A tryptophan in a β-strand marked one flank of the site on the target, acyloxyacyl hydrolase from Shimia, its indole ring offering both a broad nonpolar face and a hydrogen-bond donor.

Target sequence: MKNFCMVCATLLFTSQASAQEVVVGLGFSDFSDGSALDAATLQLEYTATPFKSTERWDHHFGGILTVDNESDVFVGFGVLSRYSLQNDWFLEGSFRPGLFFEGVSLNDLGQTLEFRSALAVGRYVGESSAVSLELSHKSNGGLSSTNPGVNKLSLRYHHSF

Starting binder: MPRYYRRRYGGRDDDYDDDDDEELIALVLIIILLLAYGKPGEAAELLAEFFDDDDDDDDFVVSFLSAFIFLWSF

Modelled complex:
Amino acid sequence: MKNFCMVCATLLFTSQASAQEVVVGLGFSDFSDGSALDAATLQLEYTATPFKSTERWDHHFGGILTVDNESDVFVGFGVLSRYSLQNDWFLEGSFRPGLFFEGVSLNDLGQTLEFRSALAVGRYVGESSAVSLELSHKSNGGLSSTNPGVNKLSLRYHHSF
Amino acid sequence: MPRYYRRRYGGRDDDYDDDDDEELIALVLIIILLLAYGKPGEAAELLAEFFDDDDDDDDFVVSFLSAFIFLWSF
């Protein structure tokens, strides 16, 4: 019985050392297009434990899935880097190539290669929680002249486990 | 993760004078706002003024922000 209590306590103390994250976010306002009818995007992210850490930097692999109110879907995977600041603040940058699926219905059967870049400022607000503000840019990198970039500002909630 | 924040015993006790992290947070927030309103040139100018203070010890952060603003054009 006491052995189980010690193991549980140890697991609780160590669970915060190098945590994975699940991130849920809501994106809104597309400012790069004059007629932004797309007001909302739901995003879900998974961030692995860091593959490299230095004094203030942690570098992670991570995936992202976004769905907007027109049923466009982006699935991306790449790297993100988090820079730790004082008072539980952090900065985060990410670059995630991926596939864009327009409105499941039409257009080319398909997926288009797109690149998502993002910059965020966040703060840890609990032992396993953080909130952040993220600005993202997603485009095909000029691979098609008819694919203008998409910019979103997102509020995110991070849960570490 | 929080072990870094308790390293104030290093004998150099000038850390409460100048909290560079607060300035960096403000810079990044302003860059985010400028980019959100479609003003990447102004964001680049702000970053350049920050870089002109050659005391900046975070070349890596400045380089990352520069690359992000550059990618904004694509």
């Amino acid at each position: 019985m006491k052995n189980f209590c010690m193991v549980c306590a140890t697991l609780l103390f160590t669970s915060q050392a190098s945590a994975q994250e699940v991130v849920v976010g809501l994106g809104f306002s597309d400012f790069s297009d004059g007629s932004a009818l797309d007001a909302a995007t739901l995003q879900l992210e998974y961030t692995a434990t860091p593959f490299k850490s230095t004094e203030r930097w942690d570098h992670h692999f991570g995936g992202i899935l976004t769905v907007d109110n027109e049923s466009d879907v982006f699935v991306g995977f790449g790297v993100l880097s988090r820079y730790s600041l004082q008072n539980d603040w952090f900065l985060e940058g990410s670059f995630r190539p991926g596939l864009f699926f327009e409105g499941v219905s039409l257009n080319d059967l398909g997926q288009t290669l797109e690149f998502r870049s993002a910059l965020a400022v966040g703060r840890y607000v609990g032992e396993s929680s953080a909130v952040s503000l993220e600005l993202s840019h997603k485009s095909n990198g000029g691979l098609s002249s008819t694919n203008p970039g998409v910019n979103k500002l997102s509020l995110r909630y991070h849960h570490s486990f | 993760m929080p072990r870094y924040y308790r390293r104030r015993y290093g004998g150099r006790d000038d850390d409460y004078d100048d909290d560079d992290d607060e300035e960096l947070i403000a810079l990044v927030l302003i860059i985010i706002l400028l980019l959100a309103y479609g003003k990447p040139g102004e964001a680049a100018e702000l970053l350049a003024e920050f870089f002109d203070d050659d005391d900046d010890d975070d070349d890596f952060v400045v380089s990352f922000l520069s690359a992000f603003i550059f990618l904004w054009s694509f």

That residue was Trp57. The binder, a 74-residue minibinder, laid its first and third helices across the target's largely hydrophobic strands. Every structure and binding outcome described here was computed, not measured. Each mutant was made from, and compared with, the best design so far, called the reference.

## Positions 32 and 74

The first mutant had arginine in place of Ile32 and leucine in place of Phe74. Ile32, in the first helix, had rested on the target's Leu119 and Leu135, while the backbone of terminal Phe74 hydrogen-bonded to the target's Ser139. With both changes, the binder ended up with weaker predicted binding and could not be placed reliably. A charge among leucines was the likelier cause, though neither change was tested alone.

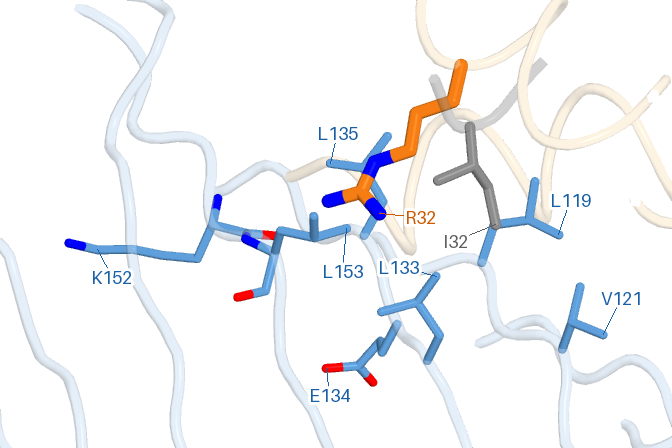
Arginine in place of Ile32, overlaid on the earlier pose near Leu119 and Leu135, with the old side chain gray, the new one orange and target residues blue. Only one of the repeated predictions is pictured each time, with dashes for its possible hydrogen bonds; the text follows the consensus of the predictions, so the two can differ.

## Positions 28 and 35

Phenylalanine replaced Val28 and glutamine replaced Leu35, both in the first helix. The valine had nestled among the target's Leu91, Leu119 and Val121, and the leucine had touched its Leu135. As far as predicted binding went, the pair was detrimental, and no dependable pose emerged. The ring may have crowded a snug space, or the amide may have weakened a nonpolar contact.

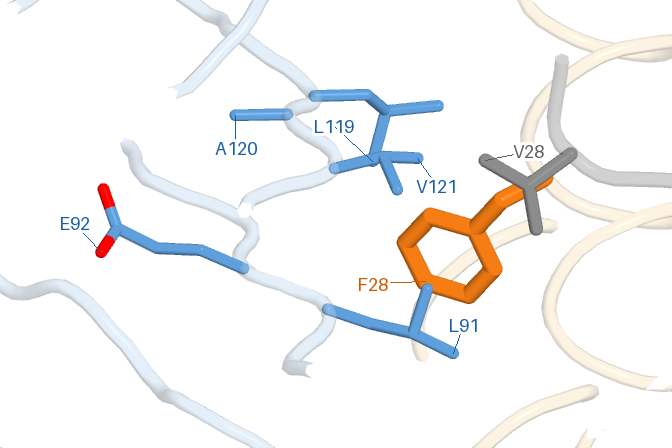
Phenylalanine in place of Val28, with the target's Leu91, Leu119 and Val121.

## Positions 21 and 64

This mutant carried phenylalanine in place of Asp21 and histidine in place of Phe64. Asp21, in the first helix, had formed a salt bridge with the target's Arg56, touched Leu85 and Gln86, and hydrogen-bonded to the latter's backbone. Phe64, in the third helix, had covered the target's Gly93. Versus the reference, the mutant was predicted to bind worse, and its placement was uncertain. Either the lost charge or a more polar ring over the glycine could have been responsible.

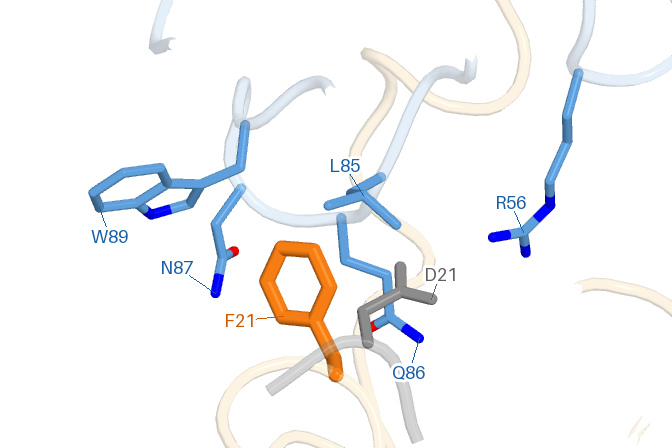
Phenylalanine in place of Asp21, with the target's Arg56, Leu85 and Gln86.

## Position 23

Leucine replaced Glu23, a first-helix residue without lasting target contact. The binder ended up with about the same predicted binding, although its pose was unreliable. Extra hydrophobicity probably had nothing to engage here, and the starting design remained the reference.

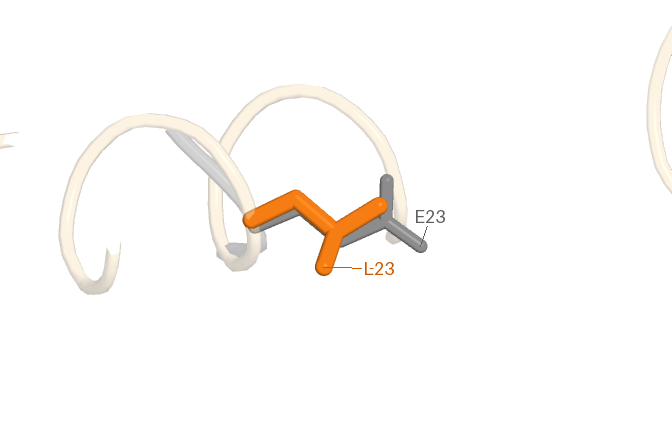
Leucine in place of Glu23, with no target residue near enough to draw.

## Position 61

Leucine went in place of Val61, which lay in the third helix against the target's Trp57 and Tyr83. For predicted binding, the change was highly beneficial, and the mutant became the reference. The pose shifted, and Leu61 touched only Trp57, so added contacts did not explain the gain. Leucine's longer reach and greater preference for helices may have seated the binder better.

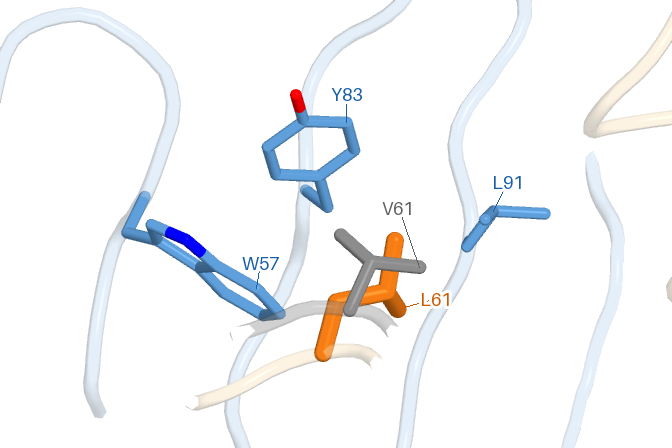
Leucine in place of Val61, with the target's Trp57, Tyr83 and Leu91.

## Position 71

Isoleucine replaced Leu71, which grazed the target's Ser117 and His137 from late in the third helix. Versus the reference, this mutant was expected to bind worse. The pose moved, and Ile71 brushed only Ser117. Such faint contacts explained little, but branching next to the backbone may have suited the helix poorly.

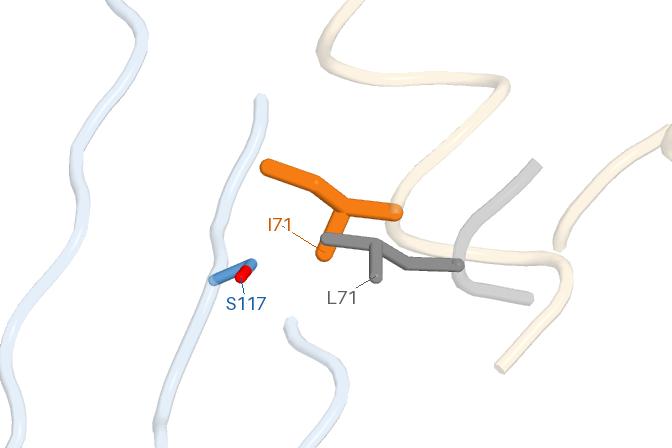
Isoleucine in place of Leu71, with the target's Ser117.

## Position 24

Phenylalanine took the place of Leu24, a first-helix residue that leaned on the target's Leu91. The binder ended up with far weaker predicted binding and no trustworthy pose. Both side chains are hydrophobic, so the problem was probably shape, with a rigid ring unable to settle where leucine had fitted.

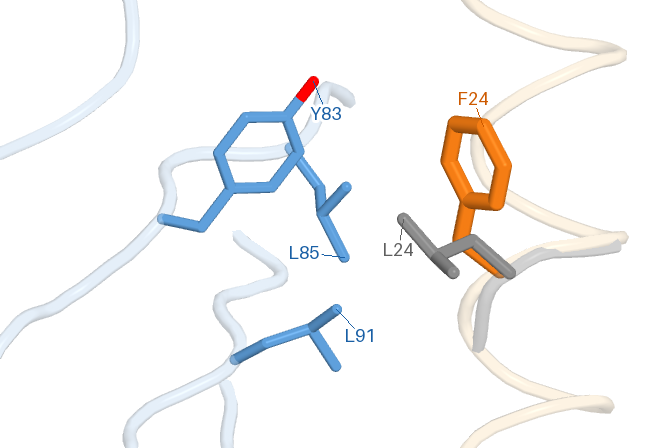
Phenylalanine in place of Leu24, with the target's Tyr83, Leu85 and Leu91.

## Positions 18 and 71

Lysine replaced Asp18, whose backbone in the first helix hydrogen-bonded to the target's Gln86, and tyrosine replaced the lightly engaged Leu71. As far as predicted binding went, the pair was neutral, and it was not kept. Lys18 lay against Gln86, while Tyr71 touched the target's Ser117 and His137 and hydrogen-bonded to Ser139 and the backbone of Phe115. The new bonds may merely have repaid the cost of displacing water, or the changes may have offset each other.

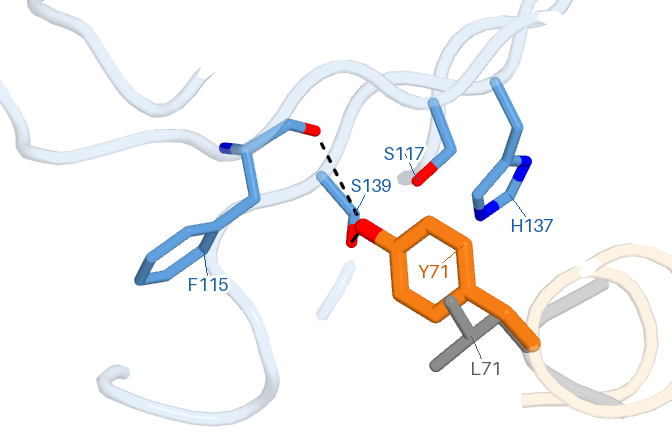
Tyrosine in place of Leu71, with the target's Phe115, Ser117, His137 and Ser139.

## Position 29

The next mutant had phenylalanine in place of Leu29, a first-helix residue touching the target's Val121. Compared with the reference, it was predicted to bind worse. Phe29 kept Val121 and also reached Trp89 and Leu133, but the pose shifted. Accommodating the ring may have cost more than its wider contact returned.

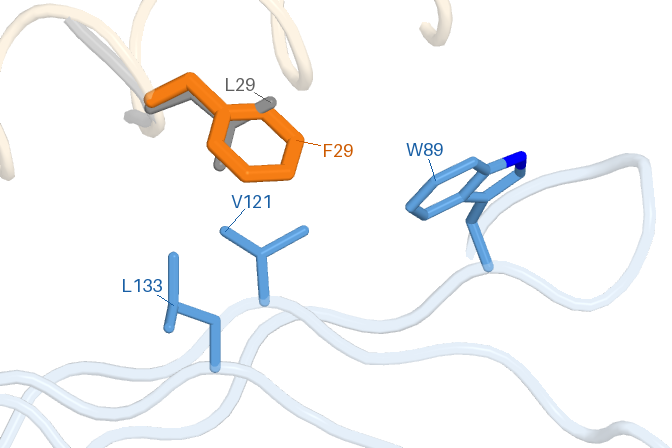
Phenylalanine in place of Leu29, with the target's Trp89, Val121 and Leu133.

## Position 25

Threonine replaced Ile25, which sat in the first helix against the target's Leu85 and Trp89. The binder ended up binding far worse in the prediction, with no well-defined placement. Threonine retains the branching but is shorter and bears a hydroxyl, so this patch apparently needed nonpolar bulk.

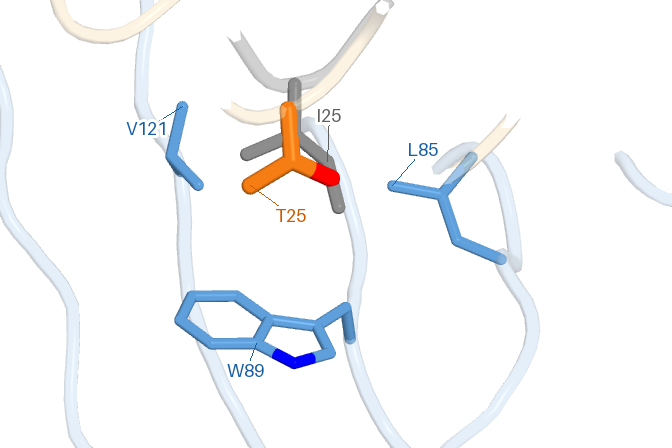
Threonine in place of Ile25, with the target's Leu85, Trp89 and Val121.

## Positions 58 and 61

In the third helix, glutamate replaced Asp58 and phenylalanine replaced Leu61. The aspartate had hydrogen-bonded to the target's Trp57 and Tyr83, and the leucine had rested on Trp57. For computed binding, the pair was severely detrimental, and the pose became doubtful. The longer acid may have overshot its partners, or the ring may have crowded the tryptophan.

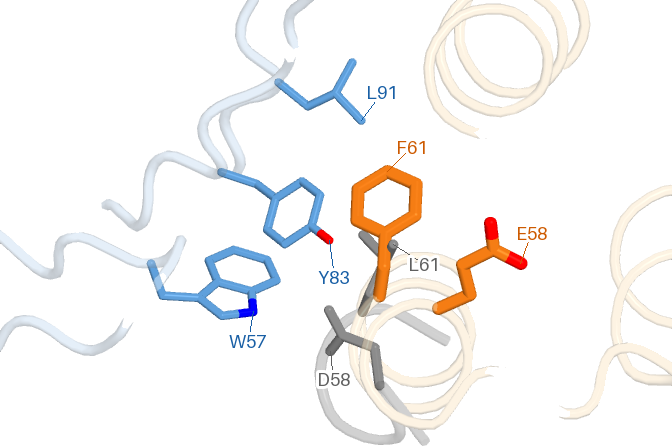
Phenylalanine in place of Leu61 and glutamate in place of Asp58, with the target's Trp57 and Tyr83.

## Positions 4 and 7

In the binder's opening loop, alanine replaced Tyr4, which had no persistent target contact, and asparagine replaced Arg7, which formed a salt bridge with the target's own Asp58. Versus the reference, the mutant was predicted to bind about equally well, and it was set aside. Neither new residue engaged the target steadily, suggesting that the salt bridge had been worth little.

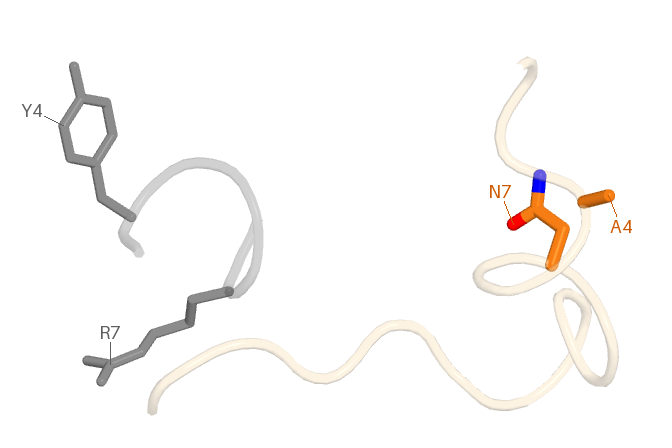
Alanine in place of Tyr4 and asparagine in place of Arg7, with the old binder overlaid on the new pose and no target residue near enough to draw.

## Positions 68 and 72

In the third helix, glutamine replaced Phe68 and methionine replaced Trp72. Phe68 had covered the target's Ser117, Ala118 and Leu119, and Trp72 its Leu135, Ser136 and His137. The binder ended up with far stronger predicted binding, and this mutant became the reference.

In a shifted pose, Gln68 touched the target's Gly93, Ala118 and Leu119 and hydrogen-bonded to the backbones of Ser94 and Ala118. Met72 kept the tryptophan's partners and took over the phenylalanine's, while the binder's Phe74 gained a backbone hydrogen bond to His137. Slimmer, flexible side chains probably let the helix fit the strands more closely, though the credit could not be divided.

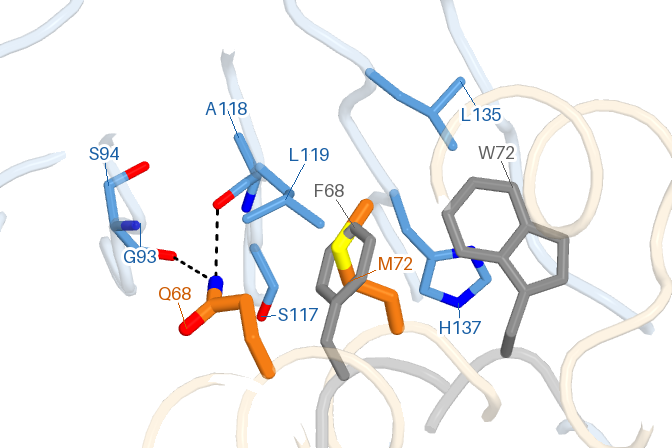
Methionine in place of Trp72 and glutamine in place of Phe68, with the target's Ser94, Ala118, Leu119, Leu135 and His137.

## Positions 17 and 68

Serine replaced Asp17, which skimmed the target's Gln86 from the first helix, and tyrosine replaced Gln68, with its bonds to the target's backbone. As far as predicted binding went, the pair was detrimental. Ser17 made no steady contact, and Tyr68 kept the bond to Ser94 but lost that to Ala118. The binder's Leu65 gained contact with Leu119, but its Ala36, Leu71 and Met72 parted from Leu135, Phe95 and Ser136, respectively. The ring may have disturbed the fit, although the serine could have contributed.

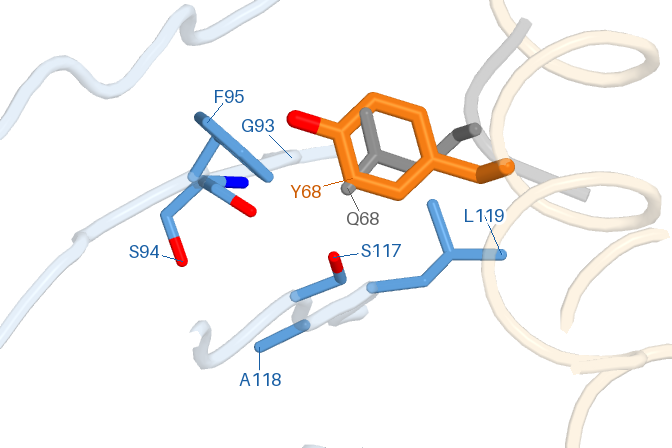
Tyrosine in place of Gln68, with the target's Gly93, Ser94, Ser117 and Ala118.

## Positions 21 and 35

Tyrosine replaced Asp21, which engaged the target's Arg56, Leu85 and Gln86. Methionine replaced Leu35, which touched the target's Leu135 and hydrogen-bonded through its backbone to Asn151. Against the reference, the mutant was expected to bind about equally well, and it was not retained.

In a shifted pose, Tyr21 lost the salt bridge but lay against Gln86, Asn87 and Trp89, hydrogen-bonding to Asn87. Met35 preserved the leucine's contacts, and the binder's Asp58 gained a hydrogen bond to Tyr83. One set of interactions seemed to have been traded for another of similar worth.

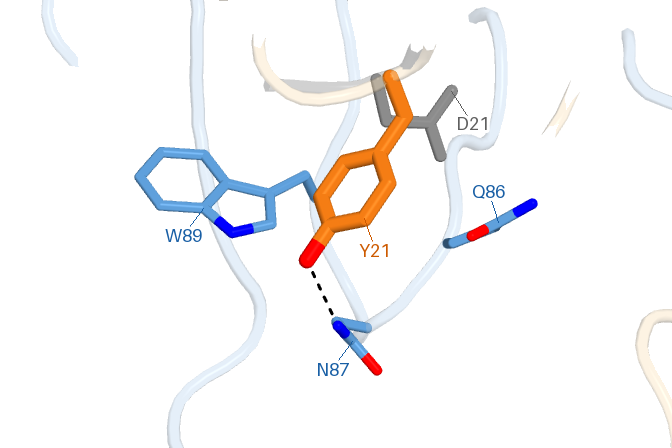
Tyrosine in place of Asp21, with the old binder overlaid on the new pose, beside the target's Gln86, Asn87 and Trp89.

## Positions 60 and 74

Glutamate replaced Phe60, which lay in the third helix against the target's Trp57. Glutamine replaced Phe74, whose backbone hydrogen-bonded to the target's His137 and Ser139. The binder ended up with better predicted binding, and both changes were kept.

The pose shifted, and Glu60 hydrogen-bonded to Trp57. The backbone of Gln74 bonded to Ser139 and Asn147, while that of Met72 took over His137. Polar side chains may have suited these margins of the interface better, but neither change was isolated.

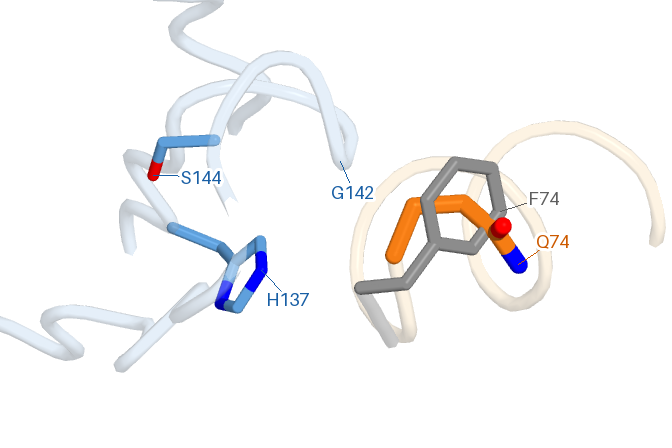
Glutamine in place of Phe74, with the target's His137, Gly142 and Ser144.

## What the target wanted

That last mutant was the best overall, with a confidently modelled interface and far stronger predicted binding than the start. It carried forward Glu60, Leu61, Gln68, Met72 and Gln74.

Final binder: MPRYYRRRYGGRDDDYDDDDDEELIALVLIIILLLAYGKPGEAAELLAEFFDDDDDDDDELVSFLSAQIFLMSQ

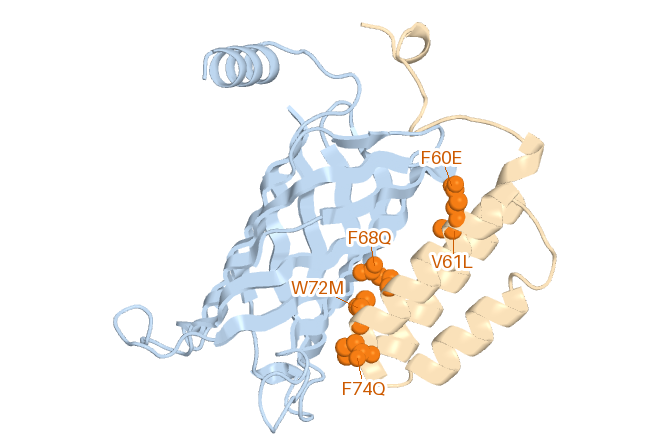
The final complex, with the target pale blue, the binder pale orange and side chains that differ from the start as orange spheres.

The predictions favored an aliphatic first helix, with the binder's Leu24, Ile25, Val28, Leu29 and Ile32 covering the target's Leu85, Trp89, Leu91, Leu119, Val121 and Leu135. In the third helix they favored leucine at 61 beside Trp57 and retained Phe64 over Gly93. Glutamine at 68, bonding to the target's backbone, was favored together with flexible methionine at 72, as was the polar pair at 60 and 74.

The changes to avoid, by these predictions, were aromatic rings at 24 and 29, a small polar residue at 25 and isoleucine at 71. Rings at 28, 61 and 68, a charge at 32 and histidine at 64 were also suspect, though tested only alongside other changes. Throughout, a close fit appeared to matter more than added bulk or extra contacts.